# Nanobody substitutions at the surface of HPr

The nanobody covers a largely helical surface of the phosphocarrier protein HPr from Eubacteriales, where a hydrophobic patch is bordered by polar and charged residues from a neighbouring strand and loops. All structures and binding outcomes here are computational estimates, and none has been measured.

Target sequence: MKEFTYQIREQNGIHARPAAQLVKEAQKFSSDLTVEKDGRSANLKKLFALMALNVRCGDKVVLSVSGPDEQNAMQSLKTFFQEYL

Starting nanobody: EVQLQASGGGFVQPGGSLRLSCAASGATISNYHTGWFRQAPGKEREFVSAIVTSGREIHYYADSVKGRFTISRDNSKNTVYLQMNSLRAEDTATYYCAWEDLRNPRSEYTYWGQGTQVTVSS

Modelled complex:
Amino acid sequence: MKEFTYQIREQNGIHARPAAQLVKEAQKFSSDLTVEKDGRSANLKKLFALMALNVRCGDKVVLSVSGPDEQNAMQSLKTFFQEYL
Amino acid sequence: EVQLQASGGGFVQPGGSLRLSCAASGATISNYHTGWFRQAPGKEREFVSAIVTSGREIHYYADSVKGRFTISRDNSKNTVYLQMNSLRAEDTATYYCAWEDLRNPRSEYTYWGQGTQVTVSS
């Protein structure tokens, strides 16, 4: 299992377009990928659950990855968050 | 068991309108996030619209459909709708409704309807 904490810089947070892109990226991996905000968590492969977290600019989130391709999955998530969020 | 029945598709000319319906059995709509995806031949399935609860109802739309499509639901009929106006050829796709249990976001399946075909052509 790998974890990564990130503070959202995107002014609109994880809004519909980056949420859909993030879920599509997460679905490429066999690992379990989750995001947590303020004690609530969501499966990163589920678009509606991710949107329901209502992640906004300035929020701190914890990404958790566990599975057979967890190294590649965490690298992909870090790149996505750092590039677009 | 949750079963979703999508309907309302058909043939329409550009500029026309259609209303899609997705009714459920085995589930109560107020316990679910609900929405629509579409898939054109040779393309990946894409998000269209959703009603999501985060303290209150939030309506989401893909950029390509904003201002033309409206999502709504009727809890008494256990049904989610997609009103599609000003239809274009690029809206041609099979439209799928999707429901996710909002009470268990980490482990629940997305439930899918069988799809309804929308064809926009002269």

Residues are numbered sequentially along each chain, without an antibody numbering scheme. The nanobody's His33, Phe37, Phe47, Ala50, Val52 and Ala98 surround target Phe48, with some also reaching Leu47, Met51 and Ala52. CDR3 meets target Ser41, Asn43 and Lys46. Each mutant is made from, and compared with, the working design, which is the best one so far.

## G35R/A98L

G35R/A98L is predicted to bind much worse. Gly35 in CDR1 originally grazes target Phe48, while Ala98 in CDR3 packs against it. The mutant has no reliable docked position, possibly because the larger side chains crowd the ring.

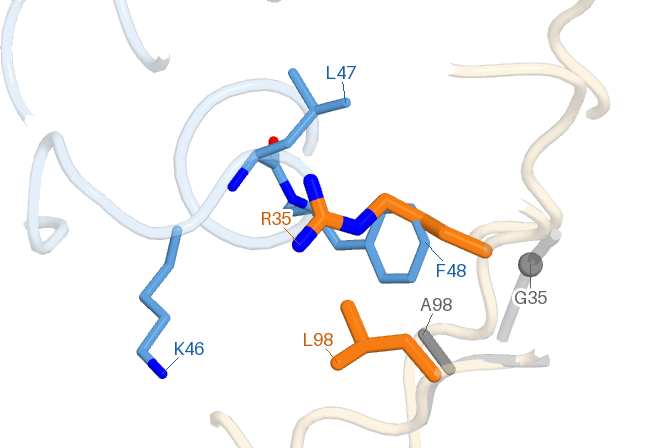
G35R/A98L overlaid on the earlier pose near target Lys46, Leu47 and Phe48, with old side chains gray, new ones orange and target residues blue. The close-ups each come from a single predicted structure, whose polar contacts are dashed; the text goes by what most predictions agree on, which may be fewer bonds.

## V52W/R106N

The V52W/R106N mutant is predicted to bind more weakly. Val52 in CDR2 lies against target Phe48, Met51 and Ala52, and Arg106 in CDR3 hydrogen-bonds to Ser41 and, through its backbone, Asn43. The mutant cannot be placed with confidence. Tryptophan may be too bulky, but the two effects cannot be separated.

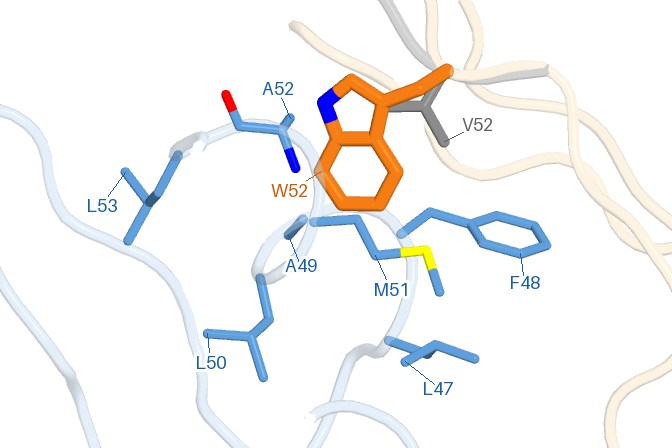
V52W overlaid on the earlier pose, beside target Leu47 through Leu53.

## T34S

T34S is predicted to be roughly neutral. At this CDR1 position, threonine and serine both only brush target Phe48, so the missing methyl group probably matters little. Nanobody Glu108 also comes close to the like-charged target Asp32. The substitution is not retained.

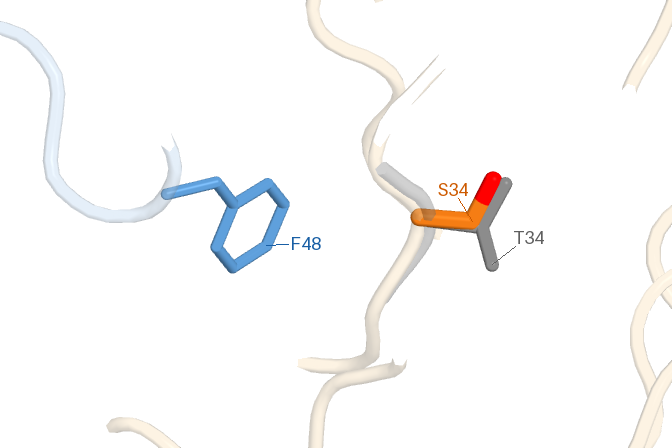
T34S with target Phe48.

## H33E/G35R

H33E/G35R is predicted to be strongly deleterious. It removes the His33 ring that CDR1 rests on target Phe48 and again enlarges Gly35, leaving the binding mode uncertain. Either new charge could be poorly tolerated beside a hydrophobic patch.

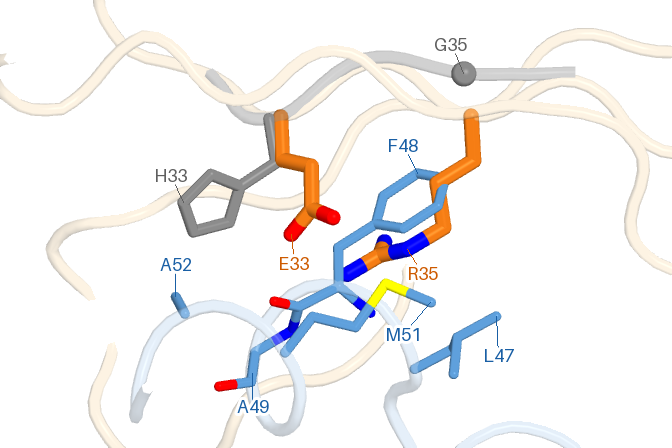
H33E/G35R overlaid on the earlier pose, with target Leu47, Phe48, Ala49, Met51 and Ala52.

## G35N

With G35N alone, the nanobody is predicted to bind far more weakly. Glycine's marginal contact with target Phe48 gives way to an unresolved pose. Even a modest, uncharged side chain is disfavored, suggesting that glycine provides space or a backbone shape that the site needs.

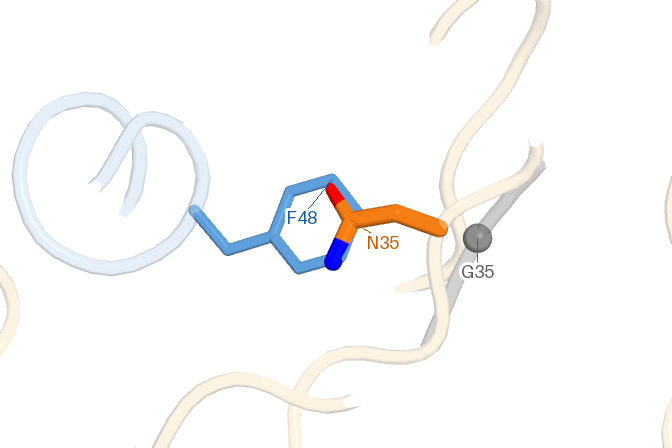
G35N overlaid on the earlier pose, near target Phe48.

## G35L/P105N

G35L/P105N is predicted to bind much worse. Pro105 in CDR3 lightly contacts target Ser41, Asn43, Lys46 and Ala49, and the mutant yields no dependable complex. The result fits a need for glycine at position 35, even when the alternative is hydrophobic, although losing proline's rigidity may contribute.

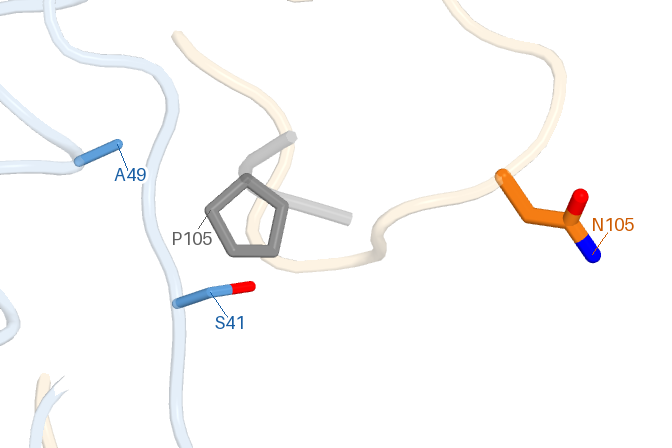
P105N overlaid on the earlier pose, with target Ser41 and Ala49.

## S107A

S107A is predicted to bind better. Ser107 in CDR3 has no consistent target contact, whereas alanine just reaches target Asn43 and Lys46. Such faint contacts hardly explain the gain, which may instead reflect loop shape. This mutant becomes the working design.

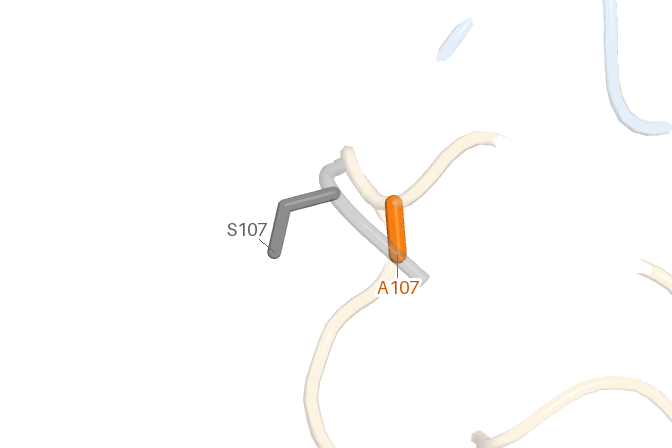
S107A, with no target residue close enough to be drawn.

## T110I

The substitution T110I is predicted to be deleterious. Thr110 in CDR3 hydrogen-bonds to target Lys46, while isoleucine lacks the hydroxyl and only skims Phe48. The backbones of nanobody Asp101 and Asn104 gain hydrogen bonds to Lys46, apparently without making up the loss.

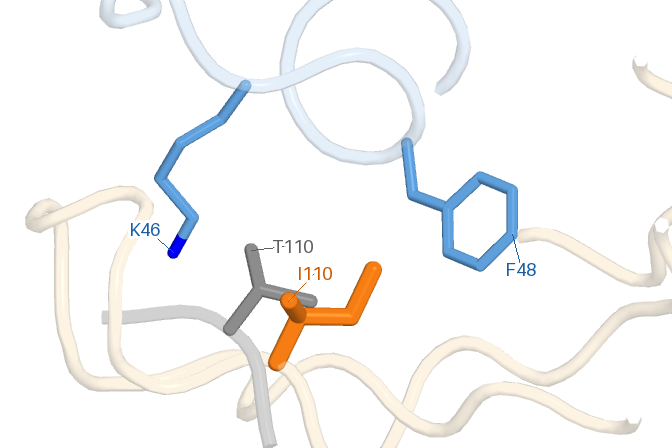
T110I with target Lys46 and Phe48.

## A98G

A98G is predicted to bind far more weakly. It deletes the methyl group that meets target Phe48, and no convincing pose remains. Glycine may leave a cavity beside the ring or loosen the base of CDR3.

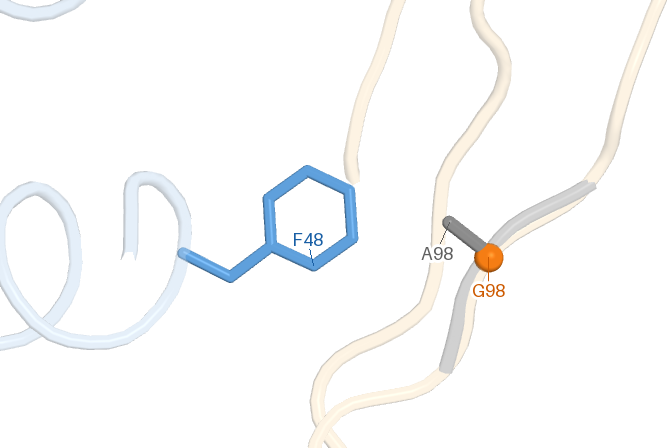
A98G overlaid on the earlier pose, near target Phe48.

## A50L

The A50L mutant is predicted to bind much worse. Ala50 in CDR2 sits directly against target Phe48, and with leucine the docking becomes uncertain. Leucine is also hydrophobic, so its size is the likelier problem.

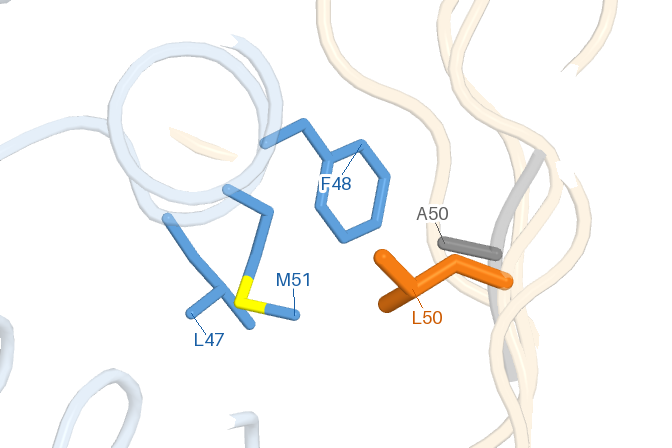
A50L with target Leu47, Phe48 and Met51.

## A50D

A50D is predicted to be strongly deleterious. Replacing the methyl contact on target Phe48 with a carboxylate again leaves no trustworthy pose. Aspartate adds bulk and would probably bury a charge without a partner.

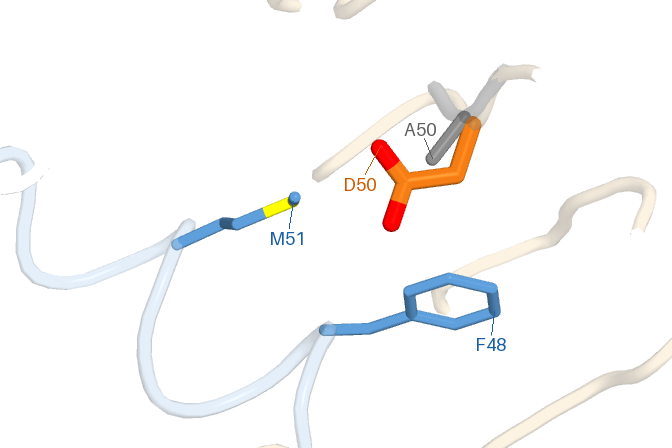
A50D overlaid on the earlier pose, with target Phe48 and Met51.

## A50I

With A50I, the nanobody is predicted to bind more weakly. Isoleucine keeps the contact with target Phe48 and adds Met51. However, framework Phe47 loses its packing on both, and framework Tyr60 loses a hydrogen bond to the Met51 backbone. The extra bulk seems to displace useful neighbours, and alanine stays.

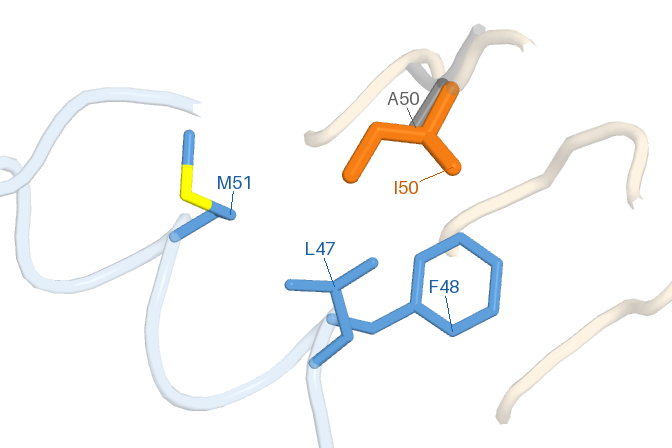
A50I with target Leu47, Phe48 and Met51.

## S54M

S54M is predicted to bind worse. In the working design, Ser54 of CDR2 packs against target Ala52 and hydrogen-bonds to its backbone and to Arg40. Methionine contacts Ala52 and Asn54 but forms neither bond, which suggests that this edge suits a small hydroxyl side chain.

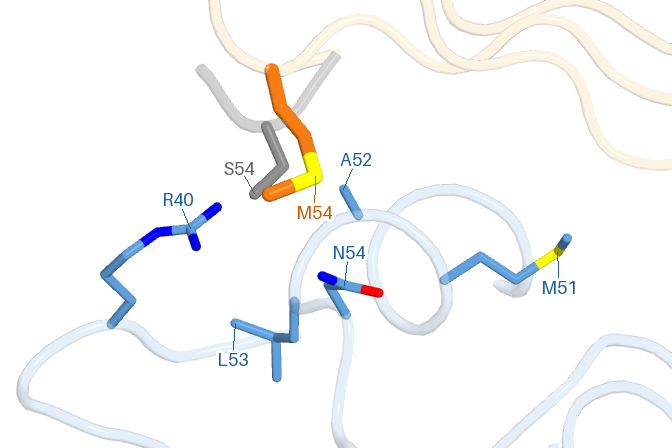
S54M with target Arg40 and Met51 through Asn54.

## I58L/R106L

I58L/R106L is predicted to bind more tightly. In CDR2, Leu58 packs against target Asn54, which isoleucine only grazes. Arg106 has just slight contact with target Thr34, Ser41 and Asn43 in the working design, whereas leucine settles onto Ser41 and Ala42. Nanobody Tyr60 gains contact with target Ala16, while Glu100 loses a hydrogen bond to the Phe48 backbone. Closer packing at the rim may explain the gain, though neither substitution is isolated. Both enter the working design.

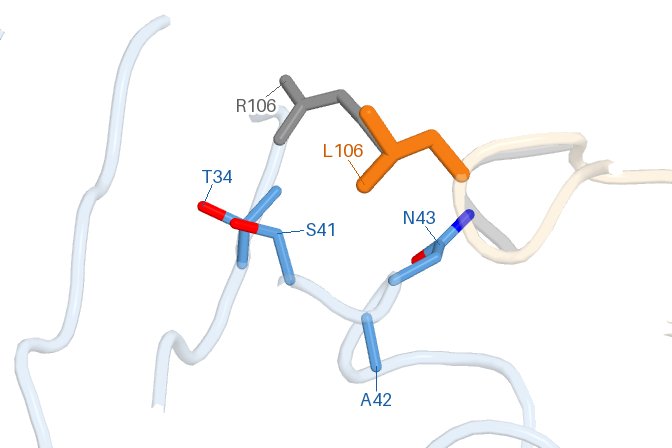
R106L with target Thr34, Ser41, Ala42 and Asn43.

## E108S

E108S is predicted to be beneficial. Glu108 in CDR3 lies near target Asp32, and serine probably relieves that repulsion while keeping the backbone hydrogen bond to Lys46. Framework Asp63 also gains a salt bridge with target Arg17. The substitution is carried forward.

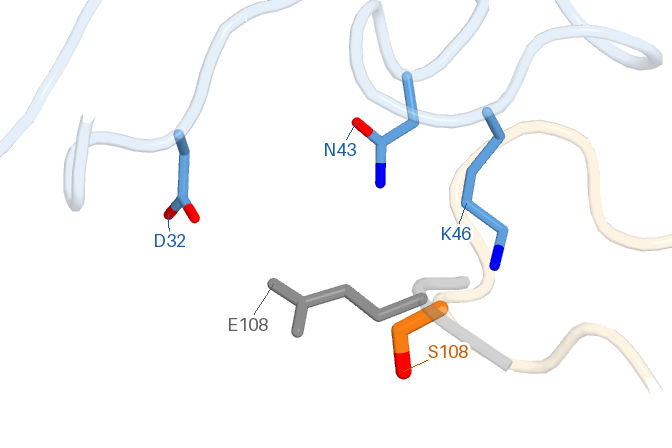
E108S with target Asp32, Asn43 and Lys46.

## E100D/T110I

E100D/T110I is predicted to bind much more tightly. In CDR3, the shorter Asp100 still packs against target Lys46 and Phe48, but trades glutamate's hydrogen bond to the Ala49 backbone for a salt bridge with Lys46. Ile110 packs against that lysine in place of threonine's hydrogen bond. The backbones of nanobody Asn104 and Ala107 gain hydrogen bonds to target Lys46 and Asn43, respectively. His33 reaches target Ala52, while Leu106 loses contact with target Thr34.

T110I alone is predicted to be deleterious in an earlier background. Here, aspartate may satisfy the lysine's charge and make the hydroxyl dispensable, but E100D is not tested alone, so the gain belongs to the pair. Both are retained.

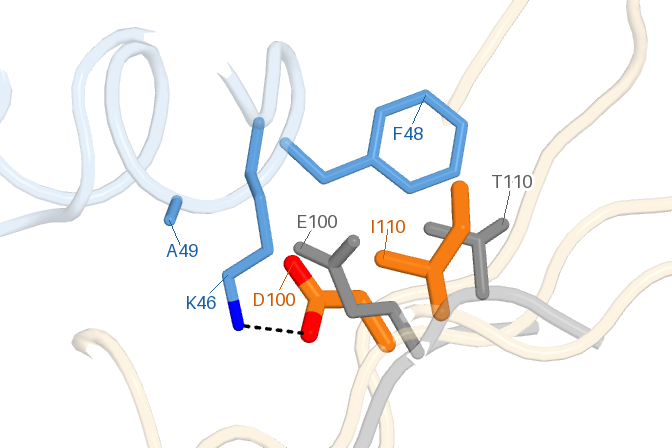
E100D/T110I with target Lys46, Phe48 and Ala49.

## The resulting design

The best design overall is I58L/E100D/R106L/S107A/E108S/T110I. It has a confidently modelled interface and is predicted to bind far better than the starting nanobody.

Final sequence: EVQLQASGGGFVQPGGSLRLSCAASGATISNYHTGWFRQAPGKEREFVSAIVTSGRELHYYADSVKGRFTISRDNSKNTVYLQMNSLRAEDTATYYCAWDDLRNPLASYIYWGQGTQVTVSS

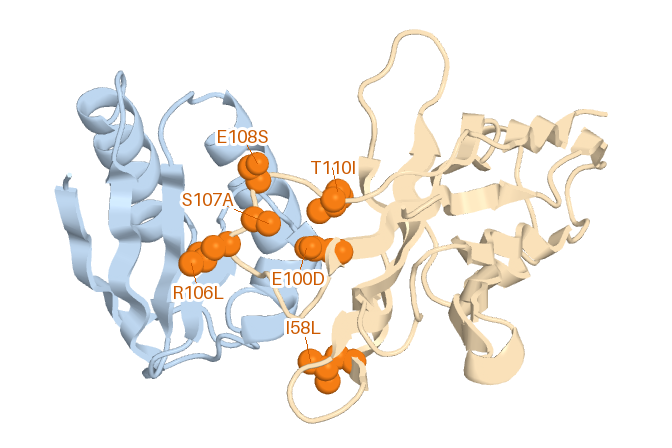
The final complex, with HPr pale blue, the nanobody pale orange and side chains that differ from the start as orange spheres.

## What this surface wants from a binder

The predictions favor a close-fitting pocket for target Phe48 and its neighbours Leu47, Met51 and Ala52. The nanobody supplies rings at His33, Phe37, Phe47 and Tyr60, a compact Val52, and very small residues at Gly35, Ala50 and Ala98. Added bulk or charge at positions 35 and 50 is disfavored, as is removing the Ala98 methyl group.

Target Lys46 appears best served by a short acid at nanobody position 100, with Ile110 alongside and CDR3 backbone hydrogen bonds to both Lys46 and Asn43. Without that pairing, the predictions favor keeping the Thr110 hydroxyl.

At the rim, the models favor a hydroxyl at nanobody position 54, leucines at 58 and 106 as a pair, and alanine at 107. Nanobody Glu44 and Asp63 complement target Lys24 and Arg17, whereas an acid at position 108, near target Asp32, is best avoided.